# Side-chain replacements in a minibinder for a Proteus outer membrane beta-barrel protein

Target sequence: MLFTLLFTSFTYAKSDRPLYSIGYAYIKVKDLPTANGINMRIQALPAANKKISIQLAGTLSNQSLSDNGRLRYVSIALGPAYALTSFIDLYATIGASGISYQTKENINKDNSSKSVSWGTGITFTSPQNITLTLGYEGSYFKMAGKSYPSYALISNIGYRF

Starting binder sequence: SHEEIMRLQMQMIQTMLEIFQKVLALVRGELSEEEAKRTAKEIGQLVKKWPDLADKLFDAMDN

Predicted structure:
């Protein structure tokens, strides 16, 4: 099943030149501890002879905290990517994110939140089709009547087929 | 367990790939009006599935 889905994606890619990347997310939510996570990105042209690609990204974090607490972050976002040059893409995404924050001492129903998520970044492609993505993803959470702006800094390595 | 974690990781990758394929199909503009509506609905269902899978994965990692 997974091999079939990956193979199907490659057969569509004859006109799409798919890019797959994975990497690190540094996540900071105001007044909360930092979290480390994983970012995954897929990008491809929707058809041959297009200059604008479509990009889908997901971010995951399940961070243990020093007081036996836990901070969880999840996001999914979609948007265009534009080839500024043959080796530089710019992208912008919009989507949704969710956060859950729990400590042993703070059992509270308002310990989670959802937000619109927005992102932007740059992808560099080497002559060998290895890519480096540096990016940003922002959210604005509210929990228990207080605002928790957040950001994630993204560093991904990938490959363009 | 390690097996459950791997299974959930694969399900999340599969879901992400399905979303992407359907978005590409929709953006290409080659679907009928009825097919496009169905595809958009399926994308919405898959997008909602993503955080549910993430929660299950996180629970499996914590246990």

The site lies mainly on the strands of the target, an outer membrane beta-barrel protein from Proteus. Helix 1 of the 63-residue binder covers a largely nonpolar surface that includes target M40, I42, P46, I54 and L56. Helix 2 runs past target I76 and V74 toward the polar group of N62, R70 and R72.

All structures and binding effects here are computed, not measured. Each mutant is made from, and compared with, the best design so far, called the incumbent.

## 1. D62→H

Problem: Is D62→H expected to increase the binder's affinity for the target?

Solution: No; a large decrease is expected. Binder D62, in helix 2, forms salt bridges with target R70 and R72 and a hydrogen bond with target N62. With histidine, the binder cannot be placed reliably, plausibly because the arginines have lost a negatively charged partner.

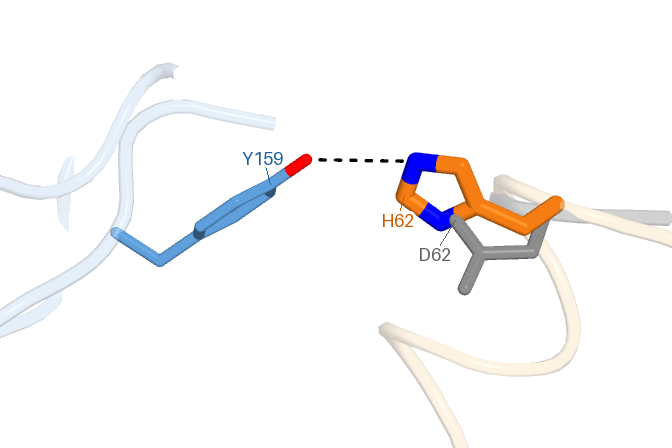
D62→H near target Y159, with the old binder laid onto the new pose, the old side chain gray, the new one orange and the target residue blue. Throughout, dashed lines are the polar contacts of just the one model drawn; only those that persist from model to model count as bonds in the text.

## 2. D62→Y

Problem: Should D62→Y go into the affinity-maturation round?

Solution: No; it is predicted to undermine binding severely. Tyrosine can form hydrogen bonds, but it is bulky and neutral, so it cannot reproduce aspartate's salt bridges to target R70 and R72. The modelled complex is too uncertain to show new contacts.

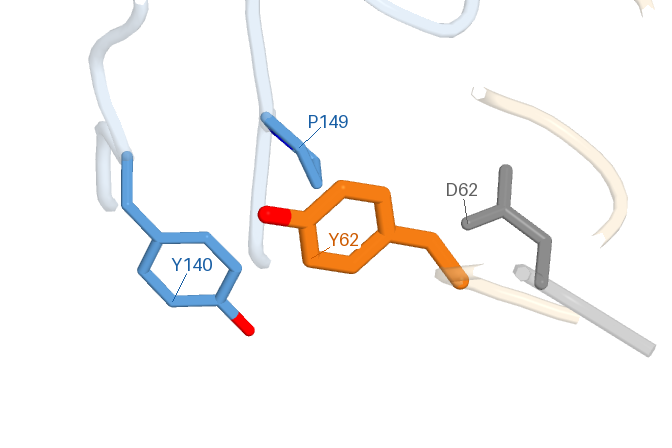
D62→Y with target Y140 and P149, the old binder superimposed on the new pose.

## 3. F58→M

Problem: Which direction does predicted binding move with F58→M?

Solution: Sharply downward. Binder F58, in helix 2, rests against target L60, S61, N62 and R72. Methionine is also nonpolar, yet the mutant finds no convincing position on the target. A flexible chain may be a poor substitute for a broad, rigid ring here.

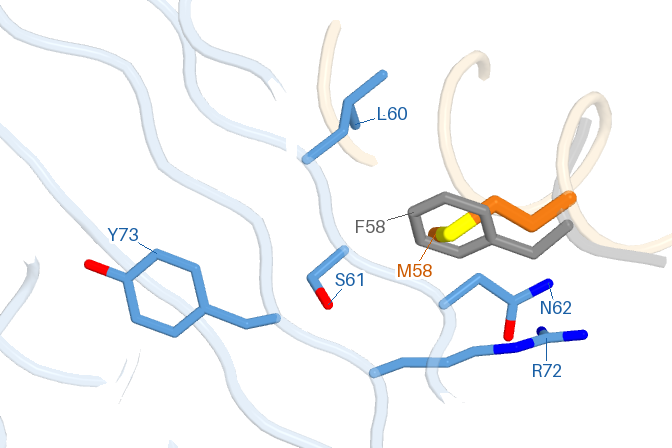
F58→M beside target L60, S61, N62, R72 and Y73.

## 4. M16→F

Problem: Is M16→F expected to increase affinity?

Solution: Yes, an increase is expected. Binder M16, in helix 1, lies against target M40, I42, L56 and A57. Phenylalanine keeps these neighbours and also reaches target R41, which suggests that its flat ring covers this mostly hydrophobic patch more fully. The mutant becomes the incumbent.

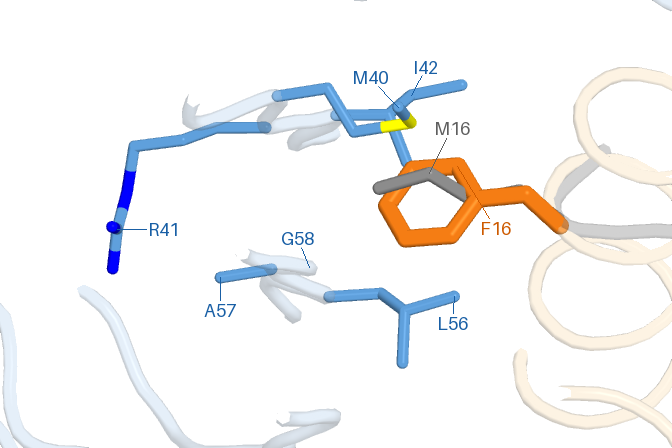
M16→F among target M40, R41, I42, L56, A57 and G58.

## 5. D62→Y with F16 present

Problem: Now that the binder carries F16, should D62→Y go into the maturation round?

Solution: No; modelled binding is far weaker. Tyrosine leans on target R70, but the salt bridges and the hydrogen bond to target N62 are gone. Other contacts shift too: binder W50 meets target G58 and V74 while losing its hydrogen bond to the target S75 backbone. The improvement in helix 1 apparently cannot offset the missing charge.

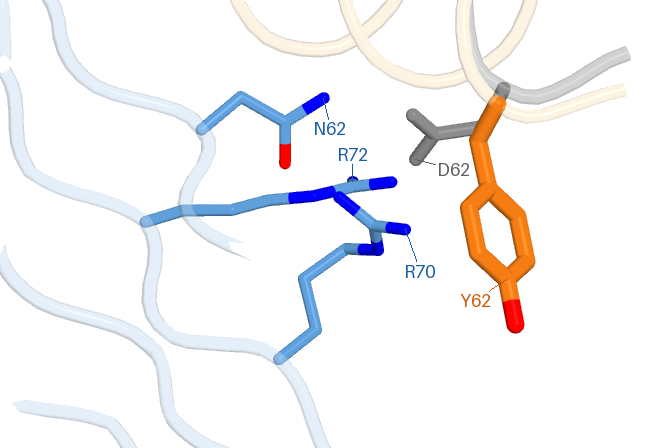
D62→Y beside target N62, R70 and R72.

## 6. F16→E

Problem: Which way does computed binding move with F16→E?

Solution: Steeply downward. Glutamate removes the ring that covers target M40, I42 and L56, and no dependable bound arrangement emerges. A likely reason is the cost of stripping water from a charged group to bury it among nonpolar side chains.

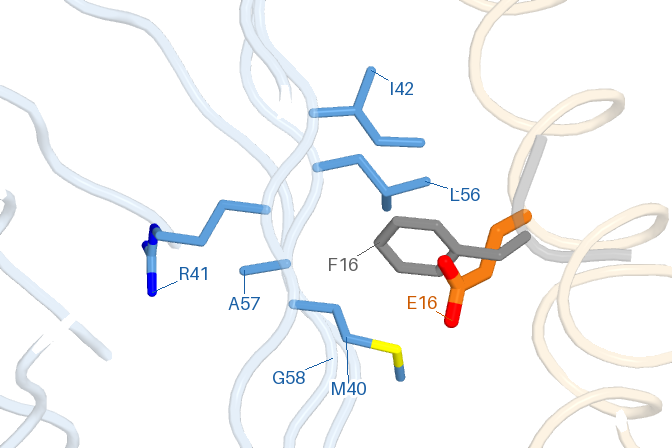
F16→E with target M40, R41, I42, L56, A57 and G58.

## 7. Q14→W

Problem: Is Q14→W expected to raise affinity for the target?

Solution: No; a decrease is expected. At this helix 1 position, neither glutamine nor tryptophan touches the target consistently, so the added bulk buys no lasting interaction. The contacts do not explain the decline.

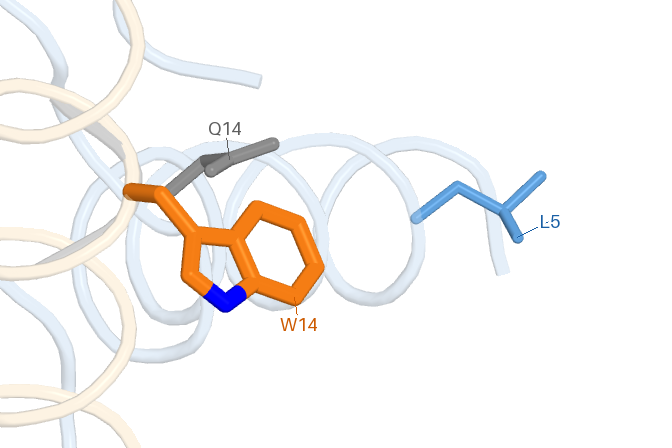
Q14→W shown with target L5.

## 8. F16→L

Problem: Should F16→L be taken into affinity maturation?

Solution: No; it is predicted to weaken binding greatly. Leucine keeps target I42 and L56 and picks up I76, but lets go of M40, R41 and A57. Hydrophobicity alone seems insufficient: this short, branched side chain probably cannot span the patch as methionine and phenylalanine do.

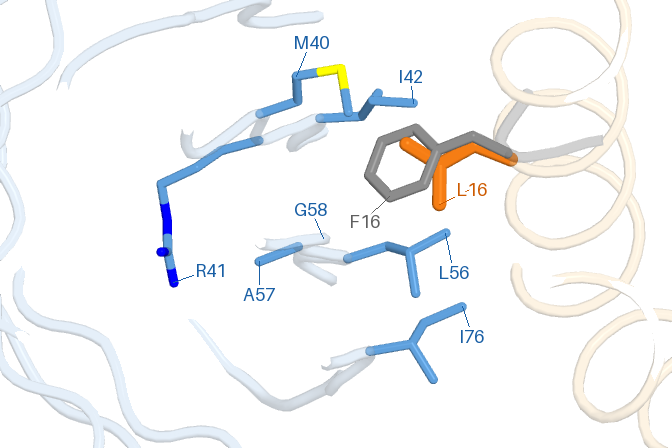
F16→L among target M40, R41, I42, L56, A57 and I76.

## 9. F20→L

Problem: Where does F20→L send predicted binding?

Solution: Far downward. Binder F20, a helical turn from F16, bridges target I42, Q43 and A44 on one strand and I54, Q55 and L56 on the next. Leucine leaves the binder's placement uncertain, perhaps because it is too small to cover that stretch.

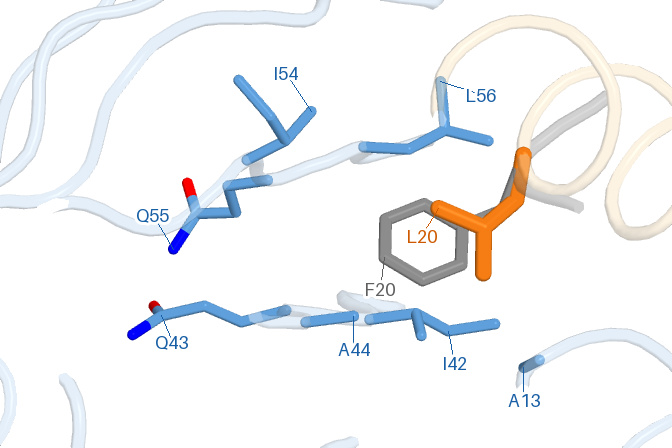
F20→L with target I42, Q43, A44, I54, Q55 and L56.

## 10. L24→M

Problem: Is L24→M expected to increase the binder's affinity?

Solution: Yes, a gain is expected. Binder L24, in helix 1, touches target I54 and the loop residue P46. Methionine retains both and adds target A44. Its longer, unbranched chain probably reaches further into the junction of strand and loop while staying nonpolar. The incumbent now carries F16 and M24.

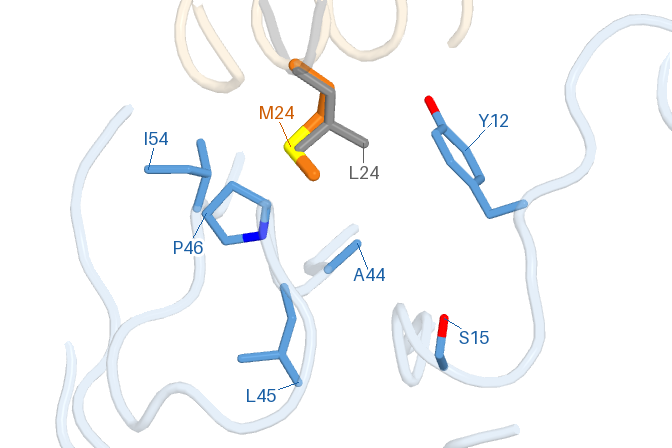
L24→M beside target A44, L45, P46 and I54.

## 11. Q21→P

Problem: Does Q21→P belong in the maturation round?

Solution: No; it is predicted to undermine binding. Binder Q21 only grazes target F10 and Y12, whereas proline sits against target T11. Elsewhere, binder L17 and M24 gain target Y20 and L45 respectively, and binder M10 loses target L2. Proline lacks the backbone hydrogen bond donor a helix relies on, so strain in helix 1 may outweigh the added contacts.

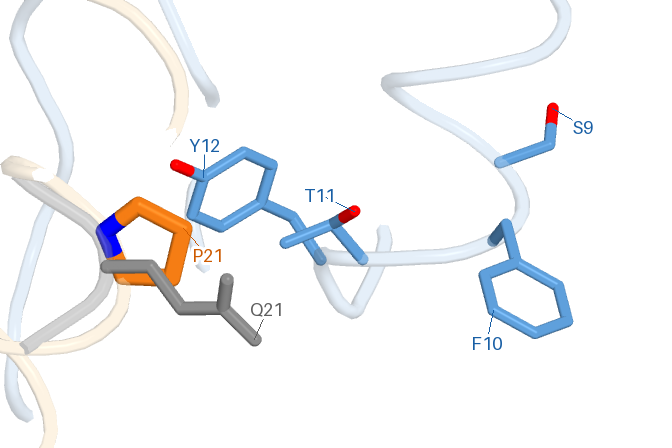
Q21→P near target S9, F10, T11 and Y12.

## 12. F16→Y

Problem: Which direction does modelled binding take with F16→Y?

Solution: Downward, by a wide margin. Tyrosine keeps most of the ring's packing and forms hydrogen bonds to the target backbone at M40, L56 and G58. However, it no longer touches target R41, and binder W50 parts from target M40. Strand backbone groups are generally already paired with each other, so the new bonds may not repay the cost of burying a hydroxyl.

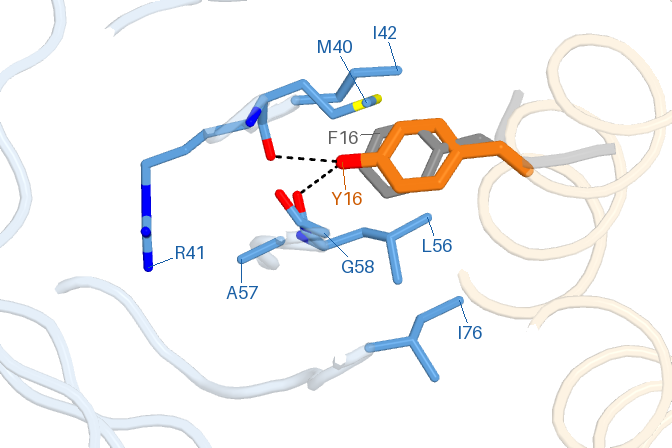
F16→Y among target M40, R41, I42, L56, A57 and G58.

## 13. F20→L with M24 present

Problem: With M24 in the binder, is F20→L expected to increase affinity?

Solution: No; a large drop is expected. Leucine holds only target I42 and L56, giving up Y12, Q43, A44, I54 and Q55. Among other shifts, binder V23 leaves target L78, and binder R28 loses its salt bridge to target D16. The phenylalanine ring may both cover the strands and help seat the rest of helix 1.

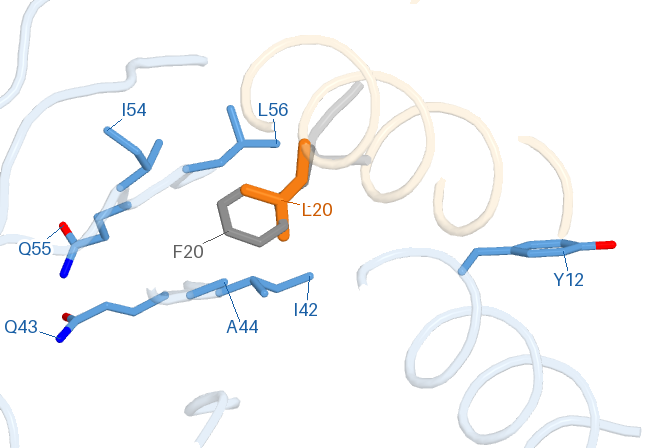
F20→L with target Y12, I42, Q43, A44, I54, Q55 and L56.

## 14. M24→E

Problem: Should M24→E go forward into affinity maturation?

Solution: No; computed binding suffers badly. Glutamate forms a hydrogen bond with target S15 but abandons the packing against target A44, P46 and I54. That polar contact seems poor compensation for the nonpolar surface that leucine or methionine covers.

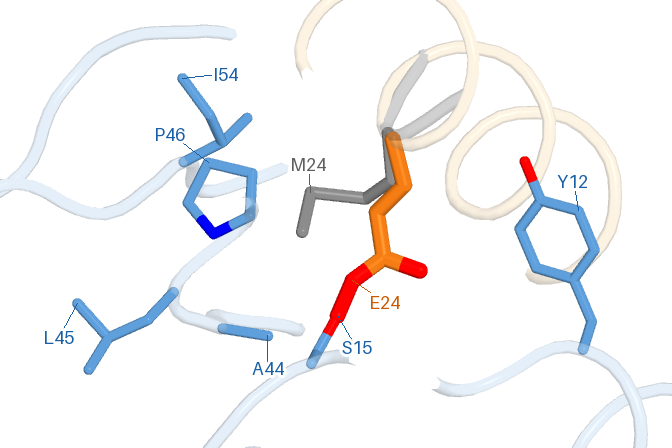
M24→E near target S15, A44, P46 and I54.

## 15. W50→L

Problem: Which way does predicted binding move with W50→L?

Solution: Strongly downward. In the incumbent, W50 of helix 2 spans target M40, L60 and I76, while leucine merely brushes I76. Binder A54 also loses target V74, and binder F58 loses target L60. The large indole ring therefore appears to support packing further along its helix.

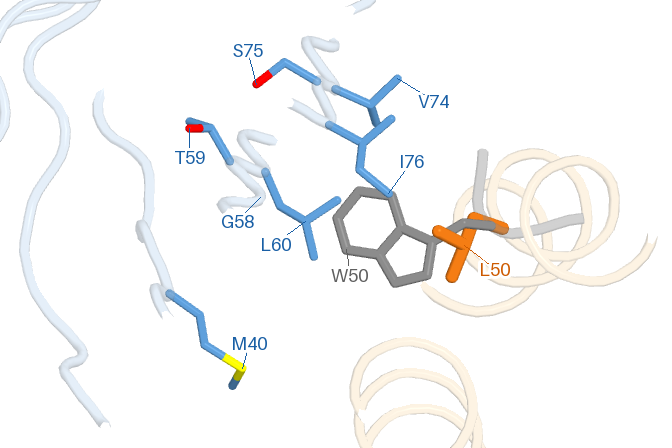
W50→L among target M40, G58, L60, V74, S75 and I76.

## 16. Q21→I

Problem: Is Q21→I expected to improve affinity?

Solution: No; essentially no change is expected. Isoleucine settles against target S9 and Y12, replacing glutamine's faint contacts, while binder M10 loses target L2. These changes may cancel, or this edge of the interface may contribute little provided the helix is undisturbed. The incumbent keeps Q21.

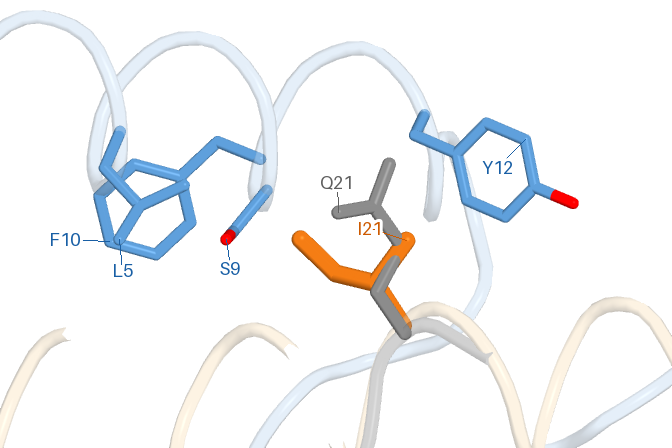
Q21→I near target L5, S9, F10 and Y12.

## 17. F58→S

Problem: Should F58→S join the maturation round?

Solution: No; it is predicted to impair binding heavily. Binder F58 lies across target L60, S61, N62 and R72, and also makes a backbone hydrogen bond with R72. Small, polar serine presumably leaves most of this surface uncovered, and the mutant has no well-defined docking position.

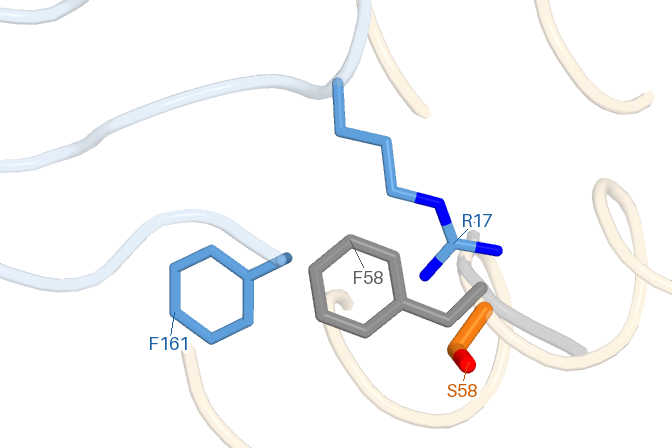
F58→S with target R17 and F161, the old binder overlaid on the new pose.

## 18. F58→N

Problem: In which direction does F58→N move computed binding?

Solution: Far downward. Asparagine could in principle form hydrogen bonds with target N62 or R72, but no trustworthy complex results. Together with methionine and serine, it suggests that this spot favors a broad aromatic face despite its polar neighbours.

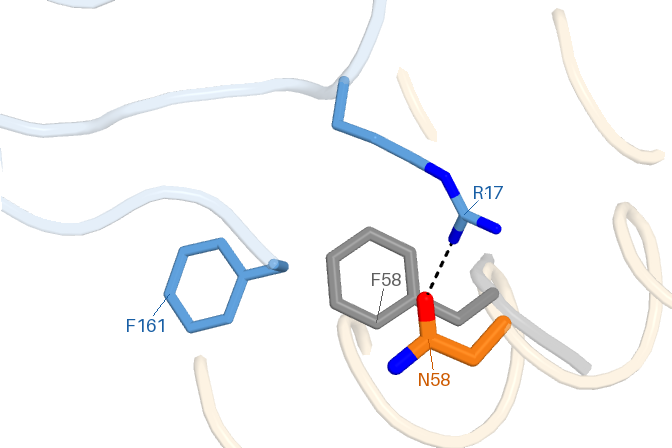
F58→N with target R17 and F161, the old binder aligned to the new pose.

## 19. P51→F

Problem: Is P51→F expected to increase affinity for the target?

Solution: Yes, an increase is expected. Binder P51, in helix 2, hardly reaches target V74. Phenylalanine lies against target V74 and I76 and extends to A96 and S97 on another strand. The benefit probably comes from burying more of the barrel surface, though removing proline may also affect the helix. This mutant becomes the incumbent.

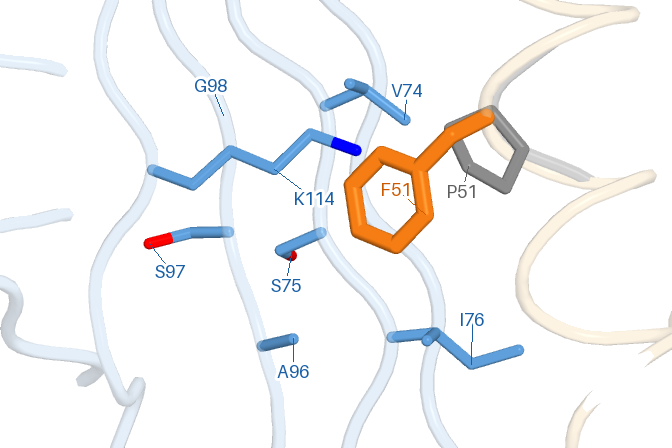
P51→F beside target V74, I76, A96, S97, G98 and K114.

## The resulting design

The best design overall carries M16→F, L24→M and P51→F, and its predicted binding is far better than that of the starting binder.

Final binder sequence: SHEEIMRLQMQMIQTFLEIFQKVMALVRGELSEEEAKRTAKEIGQLVKKWFDLADKLFDAMDN

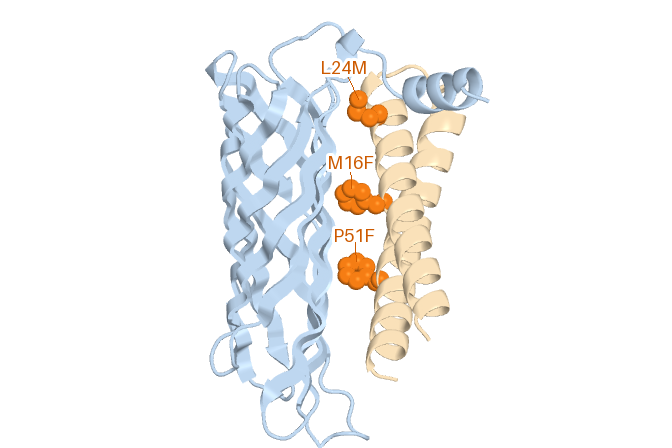
The whole final complex, with the target pale blue, the binder pale orange and the side chains that differ from the start as orange spheres.

## What this target wants from a binder

On binder helix 1, the predictions favor phenylalanine at 16 and 20, lying across the strands around target I42 and L56. Leucine appears too small for either position, and 16 takes poorly to a negative charge or a hydroxyl. Binder position 24 favors a nonpolar chain long enough to reach target A44 as well as P46 and I54, with methionine the best of those tried.

On helix 2, they favor the rings of W50, F51 and F58, which between them cover target L60, V74, I76 and their neighbours. Binder position 62 favors aspartate, whose charge complements target R70 and R72. Binder R28 and D59 also form modelled salt bridges, to target D16 and R72 respectively, but neither was varied.

The predictions argue against shrinking the aromatic anchors, removing the charge at binder 62, or placing glutamate against the nonpolar patches. They also disfavor proline at binder 21 and tryptophan at 14. A new contact is not enough by itself: the replacements that improve predicted binding all keep a position's existing packing and extend it with a nonpolar side chain.